# Side-chain swaps in a nanobody against a DUF2795 protein

The target is a DUF2795 domain-containing protein from Corynebacterium.

Target sequence: MTDVYQEYEWLDAVLPPSVYRDVAEQDYAAGEPESAIANLLEDALEEGAVTPEIVQRLKREYSSDPFIGPVIEICERKLAAGELS

Starting nanobody, numbered sequentially along the chain: QVQLVESGGGMVQPGGSLRLSCAASGFTISSAIMSWVRRAPGKGPEWVSTIHRIEGVTSYAESVEGRFTISRDNAKNTLYLQMNSLKPEDTALYYCAKDAASFLHGGPGYWGQGTQVTVSS

Predicted starting complex, target first:
């Protein structure tokens, strides 16, 4: 149901300002919203800003996406292991 | 300015191997999600493989998994695709792409001119 551009905007809105946006913003502006989500999620993971709520929402429609899916899996593993960075 | 230049294609017999290279300029390859995409004669684009910024995170199309390996050399700012056990159905023009979702949908994006791989007995 959610437009992928709207999904990026939601993710950007819920993450703290300490998470870098430079790479994701370039992708978003270039019409690459799946890559933008994947990159923003990677930067959030680096800052330890990924929450279970973020992962659960992204999994609903993006688990099979070749860009976003692999990052979701890493986030899940780190959350389950208590290894949030 | 982003530029991607593919090379390493050629003609090979079934079962052979090739290693494709993609020289990147205008950005740091380790700061982007990089992909290989191919276009077979008379067909639309097909995603092949993706490497993420997080070390060791790669993905492959089912048709190439176990045979192809994506990698990068950050010191040379170069992306690679090692292709083993090549089949005639792997014949295509291979492109490397920065953030390849638009390539698959025909939108704006960054990709090179491609390198031809031909697998024929």
């Amino acid at each position: 149901m959610t437009d992928v551009y709207q999904e990026y905007e939601w993710l950007d809105a819920v993450l703290p300002p300490s998470v870098y946006r430079d790479v994701a913003e370039q992708d978003y502006a270039a019409g690459e919203p799946e890559s933008a989500i994947a990159n923003l999620l990677e930067d959030a993971l680096e800052e330890g800003a990924v929450t279970p709520e973020i992962v659960q929402r992204l999994k609903r429609e993006y688990s099979s996406d070749p860009f976003i899916g692999p990052v979701i899996e890493i986030c899940e593993r780190k959350l389950a292991a208590g290894e949030l960075s | 300015q982003v530029q991607l230049v593919e090379s390493g294609g050629g003609m090979v017999q079934p079962g052979g191997s090739l290693r494709l290279s993609c020289a990147a300029s205008g950005f740091t390859i380790s700061s982007a999600i990089m992909s290989w995409v191919r276009r077979a004669p008379g067909k639309g684009p097909e995603w092949v493989s993706t490497i993420h910024r997080i070390e060791g995170v790669t993905s492959y199309a089912e048709s190439v998994e176990g045979r192809f390996t994506i990698s990068r050399d950050n010191a040379k700012n170069t992306l690679y695709l090692q292709m083993n056990s090549l089949k005639p159905e792997d014949t295509a023009l291979y492109y490397c792409a920065k953030d390849a979702a638009s390539f698959l949908h025909g939108g704006p994006g960054y990709w090179g001119q491609g390198t031809q791989v031909t697998v024929s007995s």

Every structure and binding outcome here comes from prediction, and none has been measured.

## Ile33→Val

What happens when the binder's Ile33, in CDR1, is shortened to valine?

Prediction: Computed binding goes down. Ile33 rests against the target's Asn39 and Phe67, whereas the mutant cannot be placed reliably on the target. Valine keeps the branched shape but has one carbon fewer, so reach probably matters here. The starting sequence remains the working design.

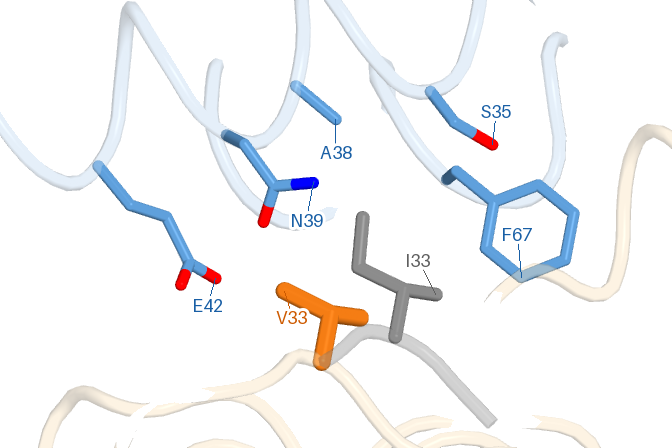
Ile33→Val, with the old side chain in gray, the new one in orange and target residues, including Asn39 and Phe67, in blue. Here and below, any dashes link polar atoms that lie close in one sampled model; some don't hold up in repeat predictions, and the text doesn't count them.

## Ile54→Pro

How does the binder respond to Ile54→Pro in CDR2?

Prediction: The swap is predicted to impair binding and is dropped. Isoleucine lies against the target's Glu42, and with proline no dependable complex emerges. Proline restricts the backbone and removes its amide hydrogen, so it may distort the loop as well as give up that packing.

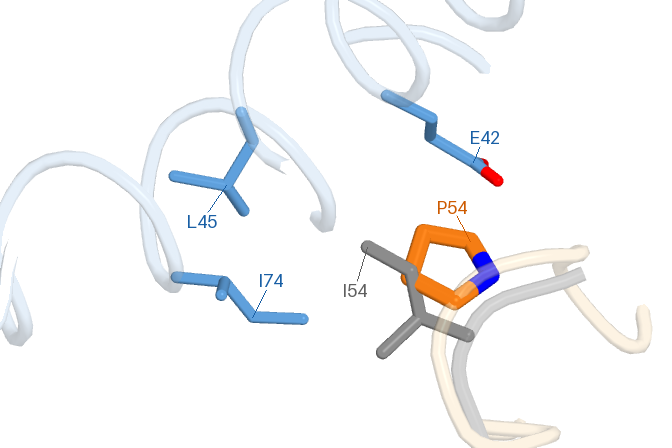
Ile54→Pro, with the mutant laid onto the earlier design's pose, near target Glu42, Leu45 and Ile74.

## Ile33→Leu

What does Ile33→Leu in the binder's CDR1 do?

Prediction: Predicted affinity holds about level, and Ile33 stays. Leucine still meets the target's Phe67 but no longer Asn39. Elsewhere, binder Thr50 loses its packing with Phe67, and binder His52 its hydrogen bond to that residue's backbone. Set beside valine, this suggests that hydrophobic size matters more at position 33 than exact branching.

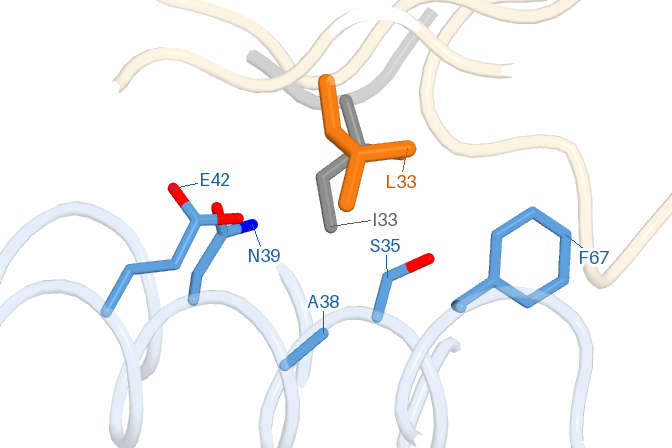
Ile33→Leu beside target Ala38, Asn39 and Phe67.

## Ser102→His

How does a mutant carrying Ser102→His in CDR3 compare with the working design?

Prediction: It scores below the working design and is set aside. Ser102 hydrogen bonds to the target's Glu32 through both backbone and side chain, while the mutant's position on the target is uncertain. The imidazole ring may be too bulky for the space serine occupies.

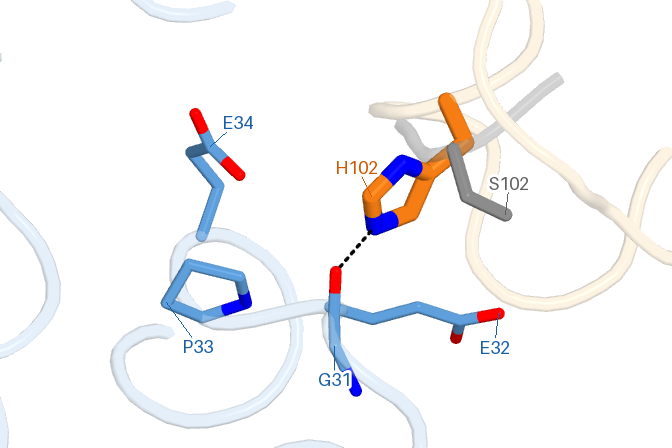
Ser102→His beside target Gly31, Glu32, Pro33 and Glu34.

## Arg53→Trp

What follows from Arg53→Trp in the binder's CDR2?

Prediction: Predicted affinity falls, so arginine stays. Arg53 forms salt bridges with the target's Glu42 and Asp43, and both packs against and hydrogen bonds to its Asn39. With tryptophan, no convincing binding mode appears. A neutral ring cannot pair with the carboxylates as arginine does, which is a likely cause.

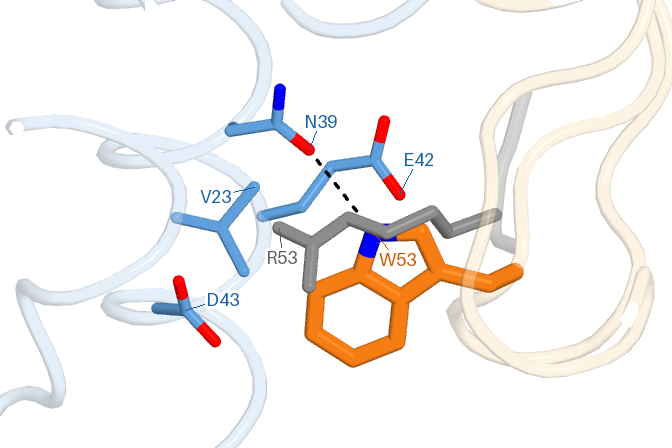
Arg53→Trp near target Val23, Asn39, Glu42 and Asp43.

## Thr50→Trp

Does Thr50→Trp, in the binder's CDR2, change computed binding?

Prediction: Computed binding goes down, and the swap is discarded. Threonine sits against the target's Phe67. Tryptophan could in principle stack on that ring, but the mutant has no well-defined placement, perhaps because so large a group crowds the interface.

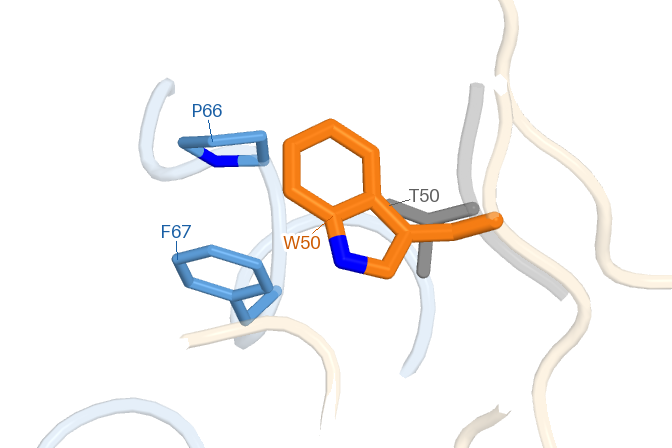
Thr50→Trp beside target Pro66 and Phe67.

## Arg53→Asn

How does the binder fare with Arg53→Asn in CDR2?

Prediction: This mutant scores below the working design and is not kept. No trustworthy complex replaces the one in which arginine engages the target's Asn39, Glu42 and Asp43. Asparagine can hydrogen bond but is short and neutral. Together with tryptophan, it points to a need for positive charge on a long side chain.

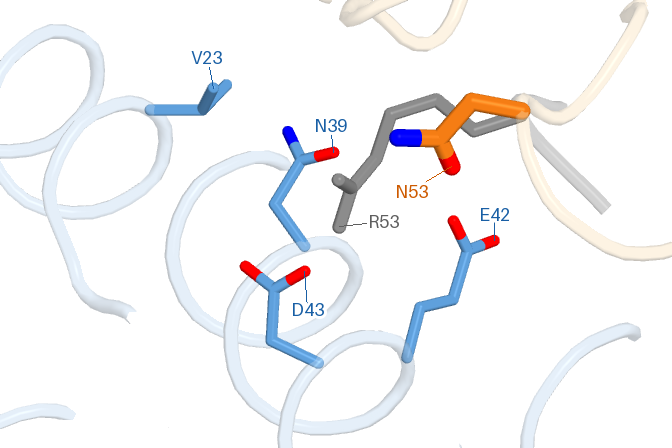
Arg53→Asn near target Asn39, Glu42 and Asp43.

## Val57→Thr

What is the effect of Val57→Thr in the binder's CDR2?

Prediction: Computed binding is essentially unchanged, and the working design keeps valine. Threonine has nearly the same shape and likewise leans on the target's Ile74. Binder Ile33 gains contact with target Ala38, and binder Leu104 with target Pro66. Meanwhile the packing of binder Thr50 and the hydrogen bond of binder His52 to target Phe67 disappear, so gains and losses may cancel.

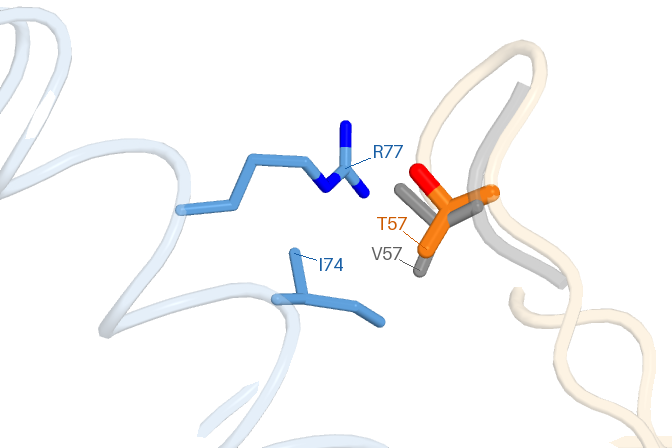
Val57→Thr, with the old binder laid onto the new pose, near target Ile74 and Arg77.

## Ser35→Asp

What happens when the binder's Ser35, in CDR1, becomes aspartate?

Prediction: The swap is predicted to impair binding, so serine remains. Serine only grazes the target's Phe67, yet the mutant finds no reliable fit. A plausible reason is the cost of placing a carboxylate beside a hydrophobic ring on an already acidic target.

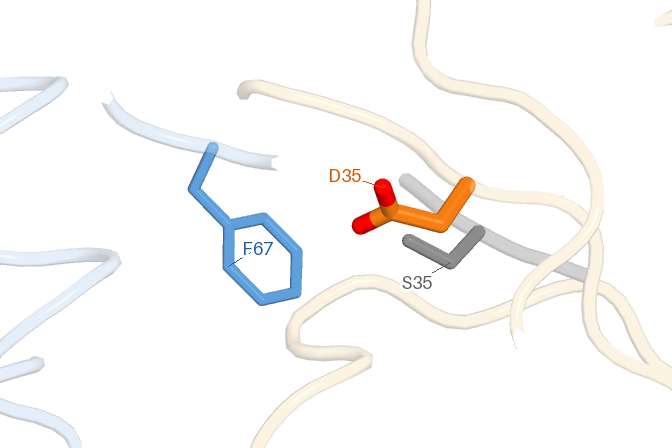
Ser35→Asp beside target Phe67.

## Ser59→Trp

Where does Ser59→Trp in CDR2 leave the binder?

Prediction: Predicted affinity falls, and the working design is unchanged. Serine lies against the target's Pro70, and the tryptophan mutant cannot be positioned with confidence. Aromatic rings often pack well against proline, but this spot may lack room for one.

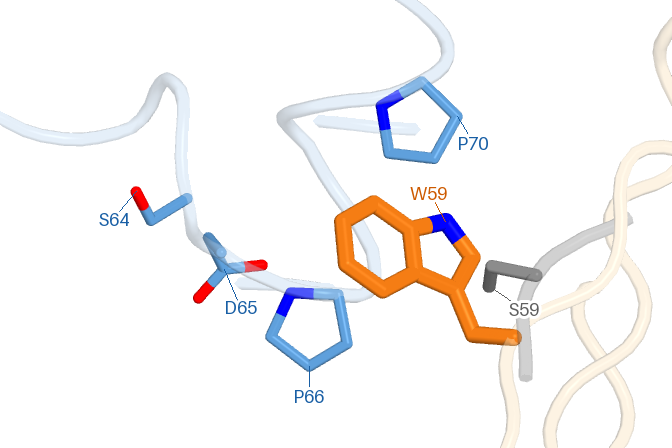
Ser59→Trp near target Asp65, Pro66 and Pro70.

## Ser102→Asn

What does Ser102→Asn in the binder's CDR3 do?

Prediction: The mutant scores about even with the working design and is not adopted. Serine's hydrogen bonds to the target's Glu32 give way to simple packing, and asparagine bonds to the backbone of target Ala30 instead. The Glu32 bonds thus look replaceable, which suggests that histidine's difficulty is one of size or shape.

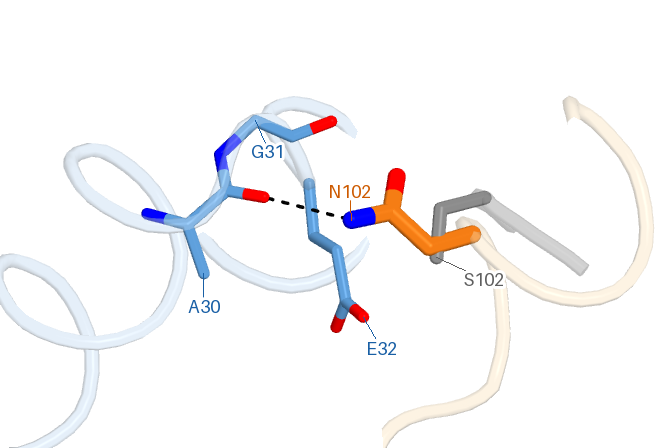
Ser102→Asn beside target Ala30, Gly31 and Glu32.

## Thr50→Glu

How does the binder respond to Thr50→Glu in CDR2?

Prediction: Computed binding goes down, so threonine stays. Where Thr50 touches the target's Phe67, glutamate would bring a charge to a nonpolar patch, and the modelled complex becomes uncertain. Both glutamate and tryptophan are larger than threonine, so limited space could account for both results.

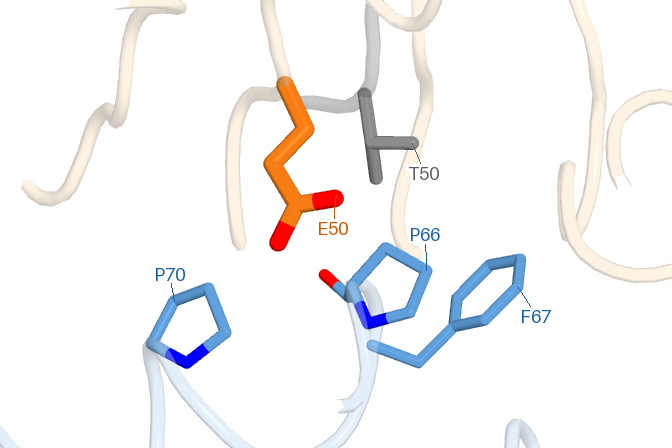
Thr50→Glu near target Pro66, Phe67 and Pro70.

## Pro108→Trp

What follows from Pro108→Trp in the binder's CDR3?

Prediction: Predicted affinity stays about the same, and proline is retained. Proline only brushes the target's Ala30 and Glu32, and tryptophan makes no consistent target contact. The backbone of binder Ile54 gains a hydrogen bond to target Glu42, without evident benefit. Position 108 seems peripheral enough to accept bulk without using it.

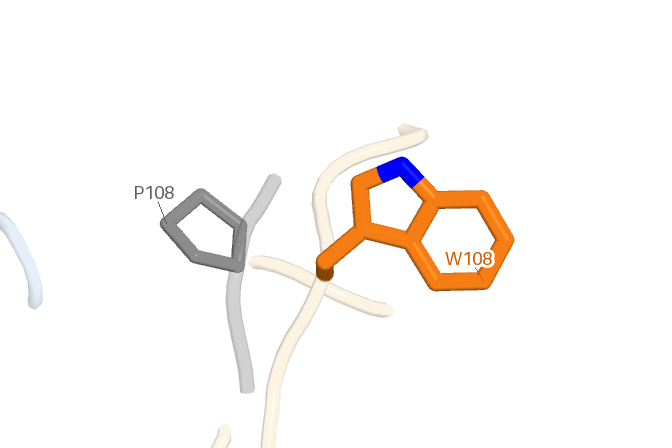
Pro108→Trp, with the old binder laid onto the new pose and no target residue close enough to draw.

## His52→Leu

How does the binder fare with His52→Leu in CDR2?

Prediction: Predicted affinity rises, and this mutant becomes the working design. Histidine hydrogen bonds to the target's Glu42 and Phe67 backbone and packs against Phe67 and Pro70. Leucine instead rests against Glu42 and Ile74, and the binder shifts on the target.

In the new pose, binder Ile33 reaches target Ala38, framework Trp47 reaches target Pro70, and the backbone of binder Ile54 bonds to Glu42. Binder Thr50 leaves Phe67, and binder Ser102 loses its side-chain bond to target Glu32. A nonpolar residue near Ile74 may allow a better overall fit, worth more than the hydrogen bonds given up.

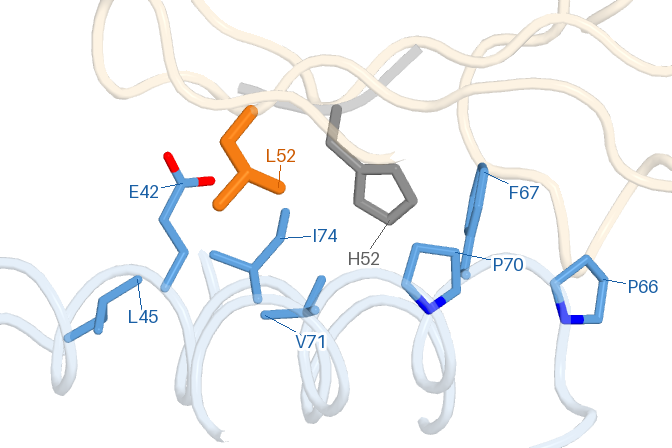
His52→Leu among target residues including Glu42, Phe67, Pro70 and Ile74.

## Leu104→Phe

With Leu52 in place, what does Leu104→Phe in the binder's CDR3 do?

Prediction: The swap is predicted to improve binding and joins the working design. Leucine scarcely reaches the target's Pro66, whereas phenylalanine packs against it, plausibly because a flat aromatic face suits the proline ring. Other contacts may contribute: binder Ser59 gains packing with target Pro70, and binder His105 now lies against target Glu34 and hydrogen bonds to target Asp65.

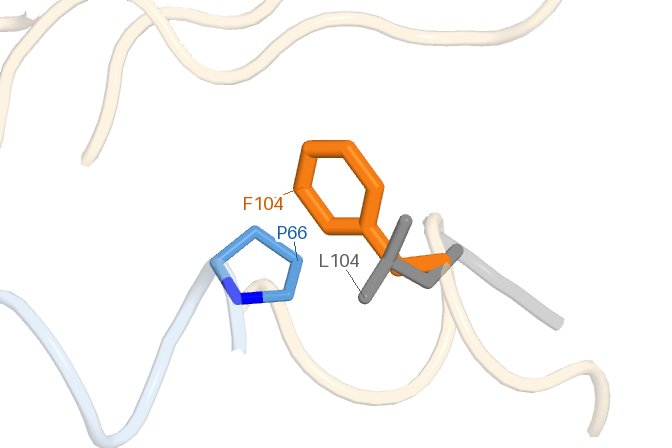
Leu104→Phe beside target Pro66.

## Val57→Thr alongside Leu52 and Phe104

What is the effect of Val57→Thr in CDR2 of the current working design?

Prediction: Computed binding goes up by a large margin, and the swap is kept. Valine touches the target's Ile74 and Lys78, while threonine retains only Ile74. Binder Glu55 gains a salt bridge with Lys78, though it also comes close to the like-charged target Glu46. Binder Thr50 picks up target Pro70, and binder Ile54 loses target Leu45.

The same swap makes little difference in the starting design, so its value depends on the surrounding sequence. In the shifted pose, threonine may leave Lys78 freer to pair with Glu55, although the contacts do not fully explain the size of the gain.

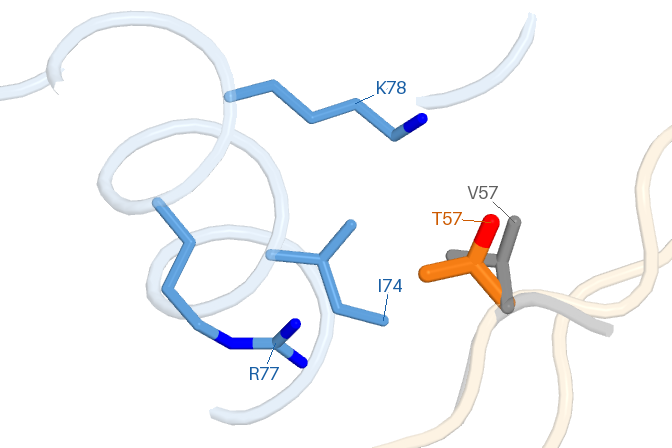
Val57→Thr near target Ile74, Arg77 and Lys78.

## His52→Leu, Val57→Thr and Leu104→Phe together

The best design carries these three swaps. Its predicted affinity is far above that of the start, and its interface is modelled with confidence.

Final sequence: QVQLVESGGGMVQPGGSLRLSCAASGFTISSAIMSWVRRAPGKGPEWVSTILRIEGTTSYAESVEGRFTISRDNAKNTLYLQMNSLKPEDTALYYCAKDAASFFHGGPGYWGQGTQVTVSS

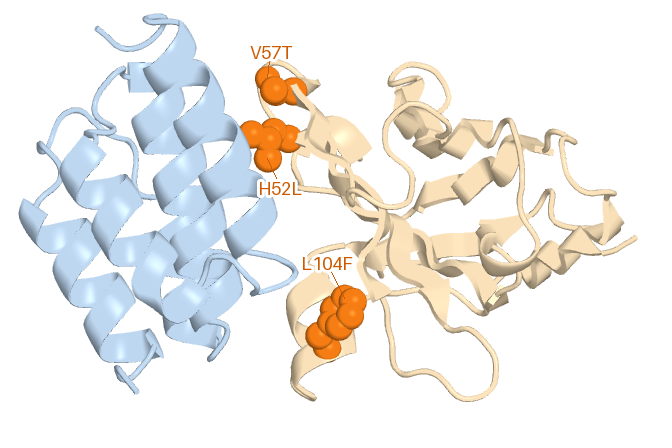
The whole final complex, with the target in pale blue, the binder in pale orange and the side chains from His52→Leu, Val57→Thr and Leu104→Phe as orange spheres.

The predictions favor a binder that covers the target's nonpolar Pro66, Phe67, Pro70 and Ile74. On the binder, that means aromatic rings at 47 and 104 against the prolines, leucine at 52 against Ile74, and an aliphatic residue the size of isoleucine or leucine at 33 against Phe67. Threonine is preferred to valine at 57 once Leu52 and Phe104 are present.

Around that patch, the predictions favor complementary polar groups. Binder Arg53 supplies a long, positive side chain for target Asn39, Glu42 and Asp43, and binder Ile54 adds packing and a backbone hydrogen bond at Glu42. Binder Glu55 pairs with target Lys78 and binder His105 with target Asp65, though no swap tests either directly.

Binder positions 50 and 59 appear best kept small, and 102 suits a compact polar residue such as serine or asparagine. The changes to avoid, by these predictions, are neutral replacements for Arg53, acids at 35 or 50 near the target's Phe67, tryptophan at 50 or 59, histidine at 102, valine at 33 and proline at 54.